Q: An arginine on a strand of the human DEAF1 SAND domain faces two glutamates of an antibody Fv. What surrounds it, given these sequences?

Target: NWDPSVYDSELPVRCRNISGTLYKNRLGSGGRGRCIKQGENWYSPTEFEAMAGRASSKDWKRSIRYAGRPLQCLIQDGILN

Starting Fv: VH: QVQLQESGPGLVKPSETLSLTCTVSGFSVSDNVWHWVRQAPGKGLEWLGVILEEGLIQYNTPFTSRLTISVDTSKNQFSLKLSSVTAADTAVYYCARESDMALLHWGQGTLVTVSS VL: EIVLTQSPDFQSVTPKEKVTITCRASQSVSLWFHWYQQKPDQSPKLLIKHIKKSVSGIPSRFSGSGSGTDFTLTINSLEAEDAATYYCQQGFGLPATFGQGTKLEIK

A: That is target Arg14, which forms salt bridges with heavy Glu53 and Glu98. Heavy Met101 and light Trp32 lie along the same strand, over target Pro12 to Arg14. All structures and binding outcomes here are computed, not measured. Numbering is sequential along each chain, and antibody residues are marked heavy or light.

Q: How does a candidate with heavy Met101Val and light Trp32Ile fare?

A: It ranks lower than the start, which remains the running best. Valine only grazes target Arg14, while isoleucine keeps just Pro12 and lacks tryptophan's hydrogen bond to the target Gly20 backbone. The shorter side chains probably cover too little of the strand, though their effects cannot be separated.

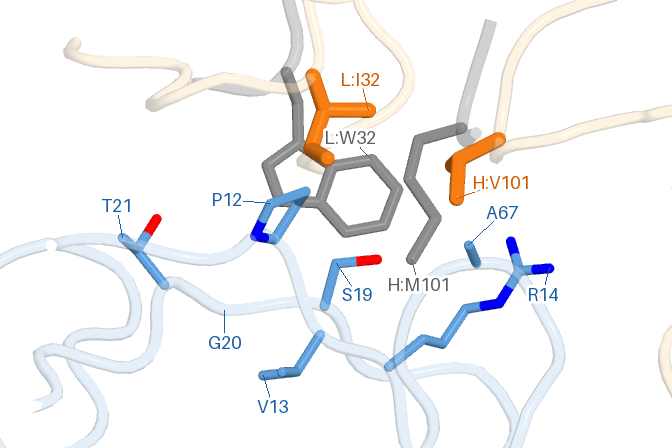
Light Trp32Ile and heavy Met101Val, with old side chains gray, new ones orange, and target residues including Pro12, Arg14 and Gly20 blue. Dashes in these pictures mark polar contacts in a single prediction; some don't hold up in repeat predictions, and the text doesn't count them.

Q: What about heavy Val33Asp with heavy Leu52Thr?

A: The pair is predicted to diminish binding greatly. Valine brushes target Arg14 in the start, and leucine rests against Arg14 and Asn17. The polar replacements yield no reliable pose, so their contacts are unknown.

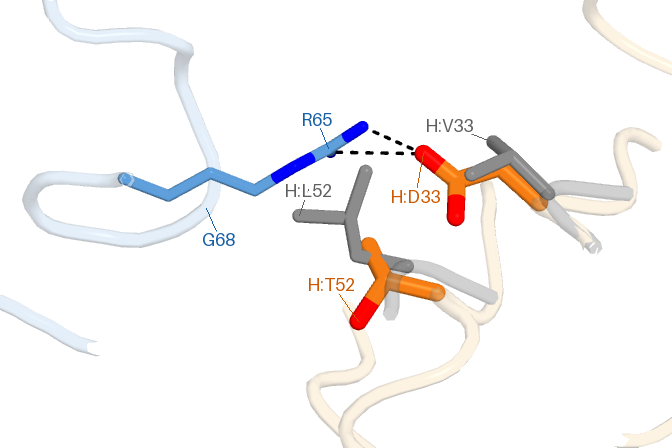
Heavy Val33Asp and Leu52Thr near target Arg65 and Gly68, with the old binder laid onto the new pose.

Q: And heavy Glu54Trp with heavy Glu98Trp?

A: That candidate ranks far lower and cannot be placed with confidence. Heavy Glu54 pairs with target Arg54 and Arg65, and heavy Glu98 with Arg14. Bulky, neutral rings presumably suit this basic patch poorly.

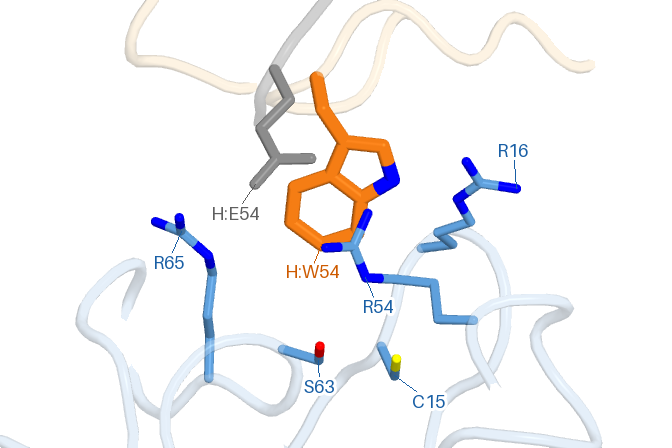
Heavy Glu54Trp with target Arg16, Arg54 and Arg65.

Q: What does light His50Glu do?

A: The ranking is about unchanged, so the start stays. Histidine sits against target Pro12, whereas glutamate only skims Ser5 and Pro12. A new hydrogen bond from light Lys53 to target Ser5 may offset the lost packing.

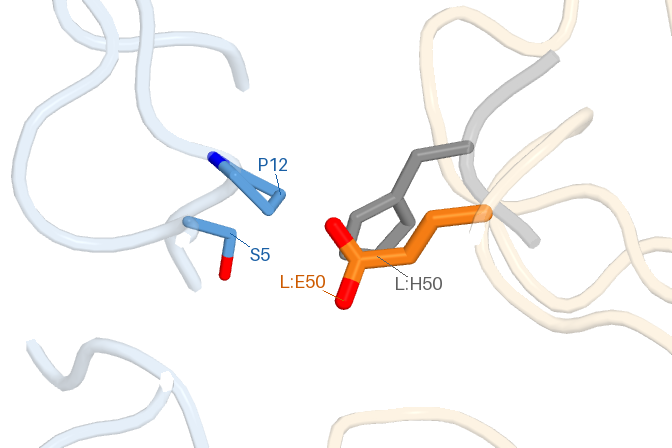
Light His50Glu beside target Ser5 and Pro12.

Q: How about heavy Asp100His with light Trp32Val?

A: This is predicted to boost binding and becomes the running best. Aspartate hydrogen-bonds to target Ser5 but lies near the like charge of Asp3; histidine instead fits against target Asp3, Tyr66 and Ala67. Valine keeps none of tryptophan's contacts, so relief of the repulsion is a plausible cause, though neither change is tested alone.

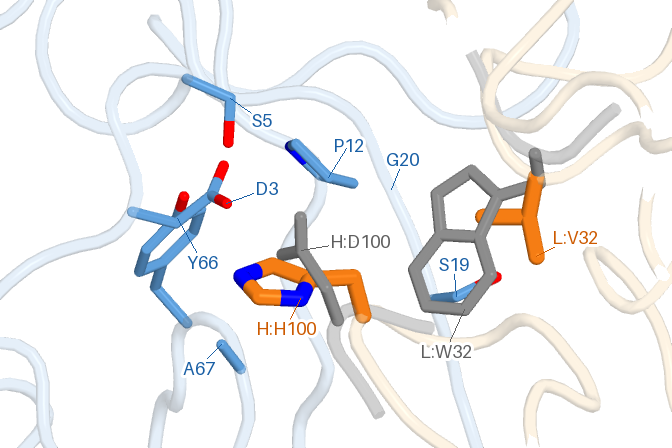
Heavy Asp100His and light Trp32Val with target Asp3, Pro12, Tyr66 and Ala67.

Q: Building on that, what of heavy Leu52Trp?

A: Predicted binding diminishes sharply, and no trustworthy pose emerges. Leucine lies by target Arg14 and Asn17, where there may be no room for an indole ring.

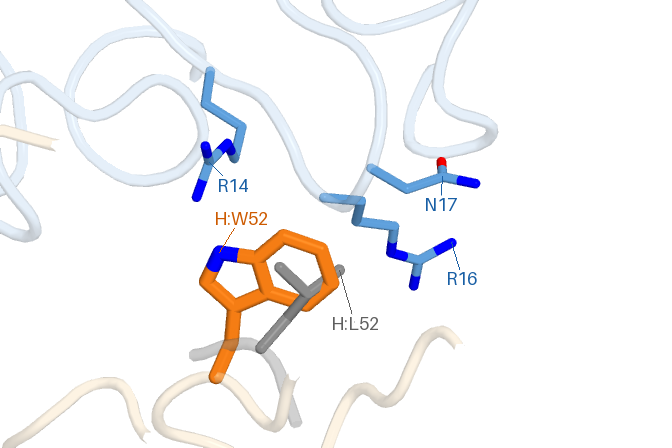
Heavy Leu52Trp near target Arg14, Arg16 and Asn17.

Q: And heavy Glu53Gln with light Phe92Thr?

A: They rank about level with the running best and are not kept. Glutamine gives up the salt bridge to target Arg14, stays against Arg65 and hydrogen-bonds to the Gly68 backbone. At light 92, faint contacts with target Ser19, Gln38 and Gly39 give way to a backbone hydrogen bond with Ser19. The new bonds may compensate for the lost charge pair.

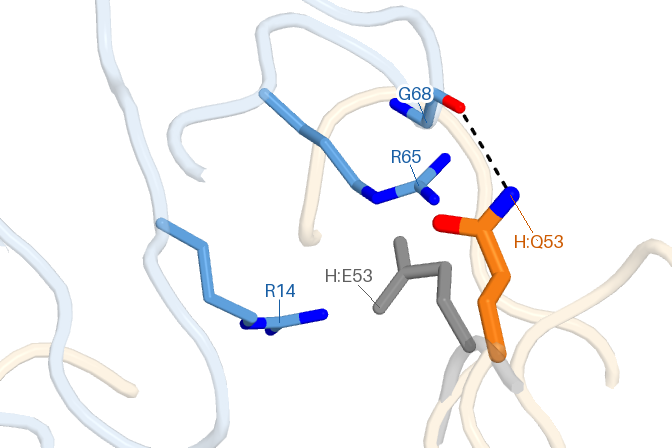
Heavy Glu53Gln with target Arg14, Arg65 and Gly68.

Q: What happens with heavy Leu56Tyr and light Phe92Leu?

A: The candidate probably ranks lower and is set aside. Tyrosine meets target Arg16 and Asn17 as its predecessor does, and light Leu92 settles against target Ser19 and Gln38. However, heavy Leu52 slips from target Arg14 and Asn17 to Arg16, and heavy Glu53 loses its salt bridge, suggesting a disturbed CDR-H2.

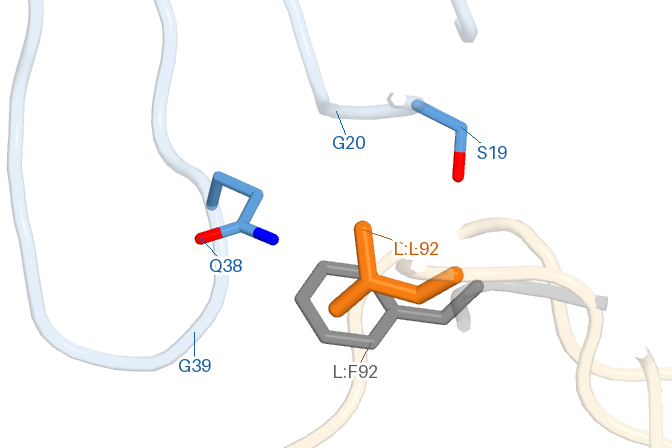
Light Phe92Leu beside target Ser19, Gln38 and Gly39.

Q: How does heavy Gln58Leu with heavy Met101Ile compare?

A: It ranks far lower. Leucine still touches target Asn17 but cannot make glutamine's hydrogen bond. Isoleucine keeps target Pro12 and trades Arg14 for Ala67, and the whole pose shifts. Like valine earlier, a branched residue at heavy 101 may lack methionine's reach.

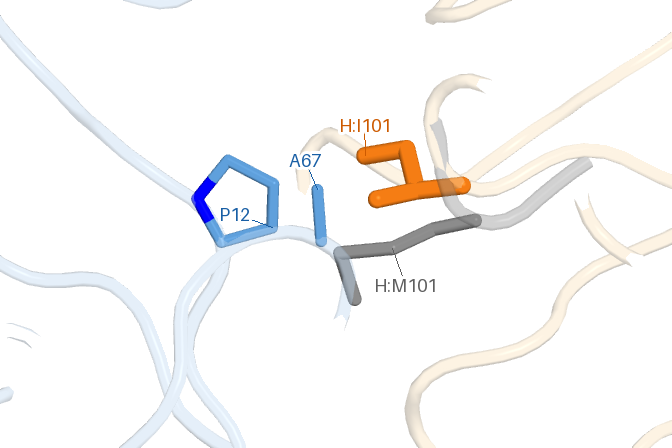
Heavy Met101Ile near target Pro12 and Ala67, with the old binder laid onto the new pose.

Q: What about heavy Gln58Ala alone?

A: Predicted binding hardly moves, and glutamine stays. Alanine loses both the hydrogen bond and the packing with target Asn17, so these seem dispensable. That points toward heavy Met101Ile as the likelier problem in the previous pair.

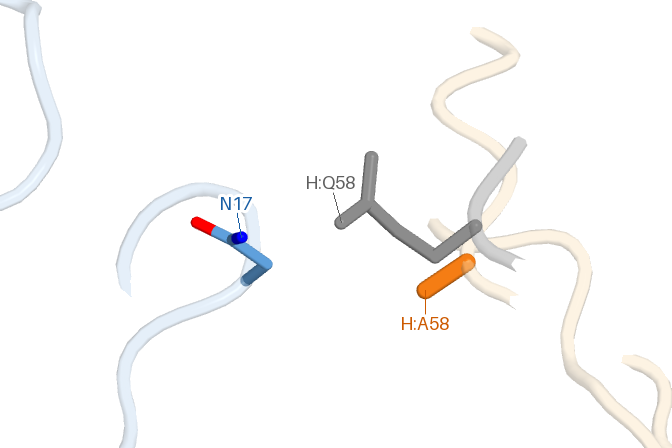
Heavy Gln58Ala beside target Asn17.

Q: And heavy His100Phe with light Leu31Ile?

A: Together they are predicted to diminish binding. Phenylalanine keeps target Asp3 and Ala67 but loses Tyr66, while isoleucine leaves target Glu10 and Thr21 for Pro12. Heavy Met101 also comes away from target Pro12 and Arg14, which may contribute.

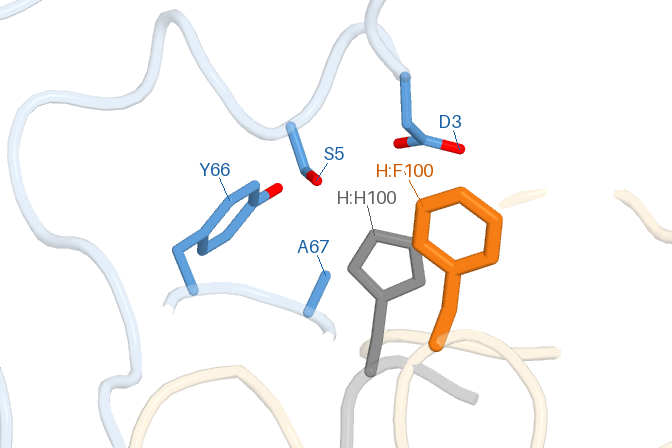
Heavy His100Phe with target Asp3, Tyr66 and Ala67.

Q: Where does light His50Met land?

A: It ranks about the same, so histidine remains. Either side chain leans on target Pro12, a contact that apparently needs no particular chemistry.

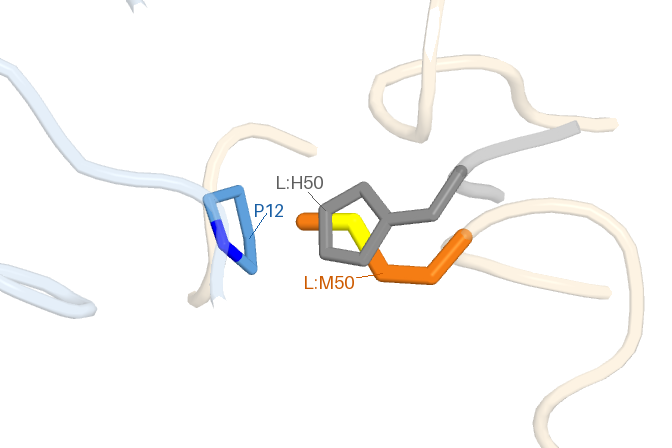
Light His50Met beside target Pro12.

Q: What does light Lys53Tyr do?

A: It ranks higher and joins the running best. Lysine's salt bridge to target Asp8 becomes a hydrogen bond, and tyrosine also lies against target Ser5. The likely advantage is that the ring covers part of a helix while still offering the aspartate a polar partner.

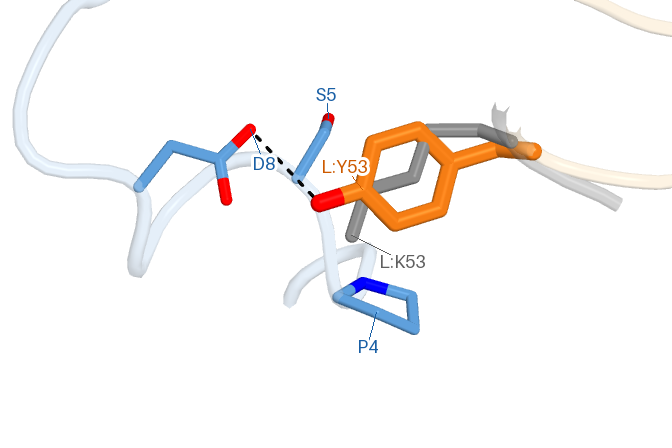
Light Lys53Tyr near target Pro4, Ser5 and Asp8, with the old binder laid onto the new pose.

Q: How about light Phe92Leu with light Leu94Phe?

A: This probably diminishes predicted binding, and neither change is kept. Light 92 stays against target Ser19 and Gly20 but loses its backbone hydrogen bond to Ser19. At light 94, leucine's contact with target Asn17 becomes a glancing one with Arg14 and Asn17, so the larger ring may fit less well.

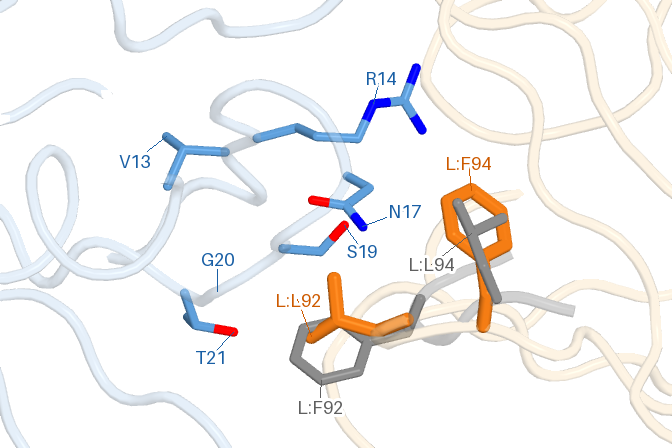
Light Phe92Leu and Leu94Phe with target Arg14, Asn17, Ser19 and Gly20.

Q: And light Ser30Glu with light Val32Asn?

A: The pair is predicted to boost binding, and both carry forward. Glutamate keeps serine's hydrogen bond to target Thr21 and adds one to the Gly39 backbone. Asparagine drops valine's contact with target Pro12 and only brushes Ser19. Glutamate's longer reach may explain the gain, but the credit cannot be divided.

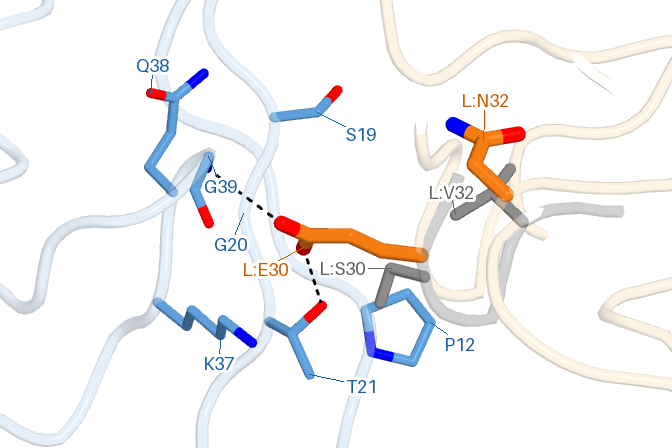
Light Ser30Glu and Val32Asn with target Pro12, Ser19, Thr21 and Gly39.

Q: What of light Tyr53Thr with light Phe92Leu?

A: That candidate ranks far lower. In the running best, tyrosine covers target Pro4 and Ser5 and hydrogen-bonds to Asp8. Threonine makes no lasting contact, and light Lys49 loses its salt bridge to target Asp3. Light 92 touches target Ser19 either way, so losing tyrosine is the likelier cause.

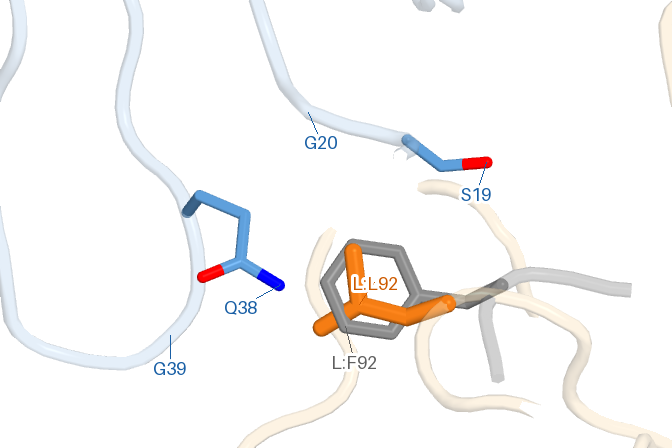
Light Phe92Leu near target Ser19, Gly20, Gln38 and Gly39.

Q: How does heavy His100Leu fare?

A: It is predicted to diminish binding greatly. Leucine keeps histidine's contacts with target Asp3 and Ala67 and adds Tyr66, so local packing does not explain the drop. Histidine's polar ring may simply be a better neighbour for Asp3. Heavy Glu53 also switches its salt bridge from target Arg14 to Arg65.

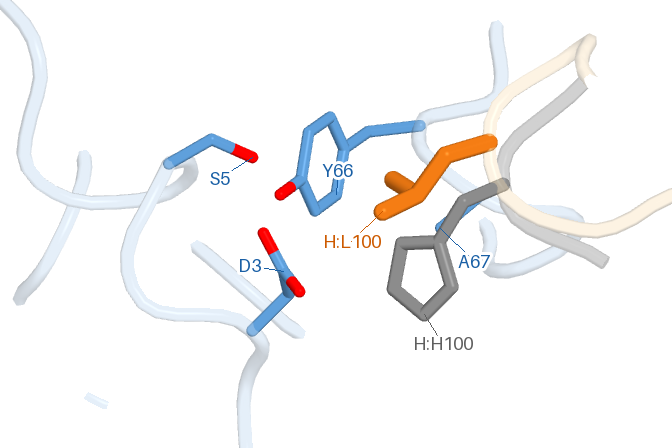
Heavy His100Leu with target Asp3, Tyr66 and Ala67.

Q: Which candidate ranks highest overall?

A: The one with heavy Asp100His and light Ser30Glu, Trp32Asn and Lys53Tyr. It ranks far higher than the start, and its interface is predicted with confidence.

Its sequence: VH: QVQLQESGPGLVKPSETLSLTCTVSGFSVSDNVWHWVRQAPGKGLEWLGVILEEGLIQYNTPFTSRLTISVDTSKNQFSLKLSSVTAADTAVYYCARESHMALLHWGQGTLVTVSS VL: EIVLTQSPDFQSVTPKEKVTITCRASQSVELNFHWYQQKPDQSPKLLIKHIKYSVSGIPSRFSGSGSGTDFTLTINSLEAEDAATYYCQQGFGLPATFGQGTKLEIK

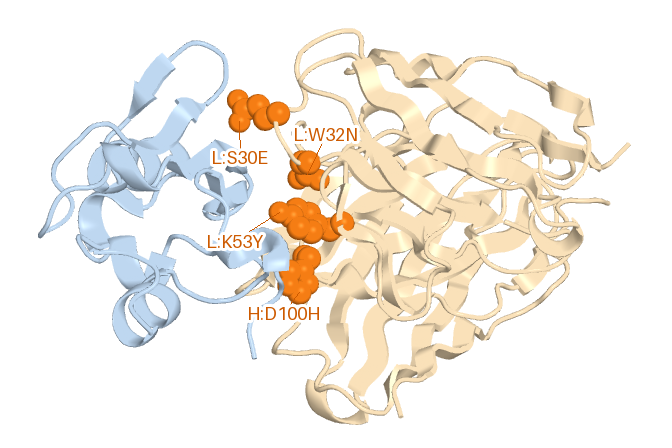
The whole final complex, with the target pale blue, the binder pale orange and side chains that differ from the start as orange spheres.

Q: So what does this target want from a binder?

A: The clearest preferences in the predictions are histidine at heavy 100, beside target Asp3, and tyrosine at light 53, spanning target Pro4, Ser5 and Asp8. They also favor leucine at heavy 52, next to target Asn17.

On the weaker evidence of paired changes, they favor flexible methionine at heavy 101 along target Pro12 to Arg14, and acids at heavy 54 and 98 facing target Arg54 and Arg14. Glutamate at light 30, reaching target Thr21 and Gly39, is favored together with asparagine at light 32. Heavy 58 and light 50 look more tolerant, and light 32 need not be large.

The predictions argue against tryptophan at heavy 52 or in place of those heavy-chain acids, beta-branched residues at heavy 101, leucine and probably aspartate or phenylalanine at heavy 100, and a short side chain at light 53.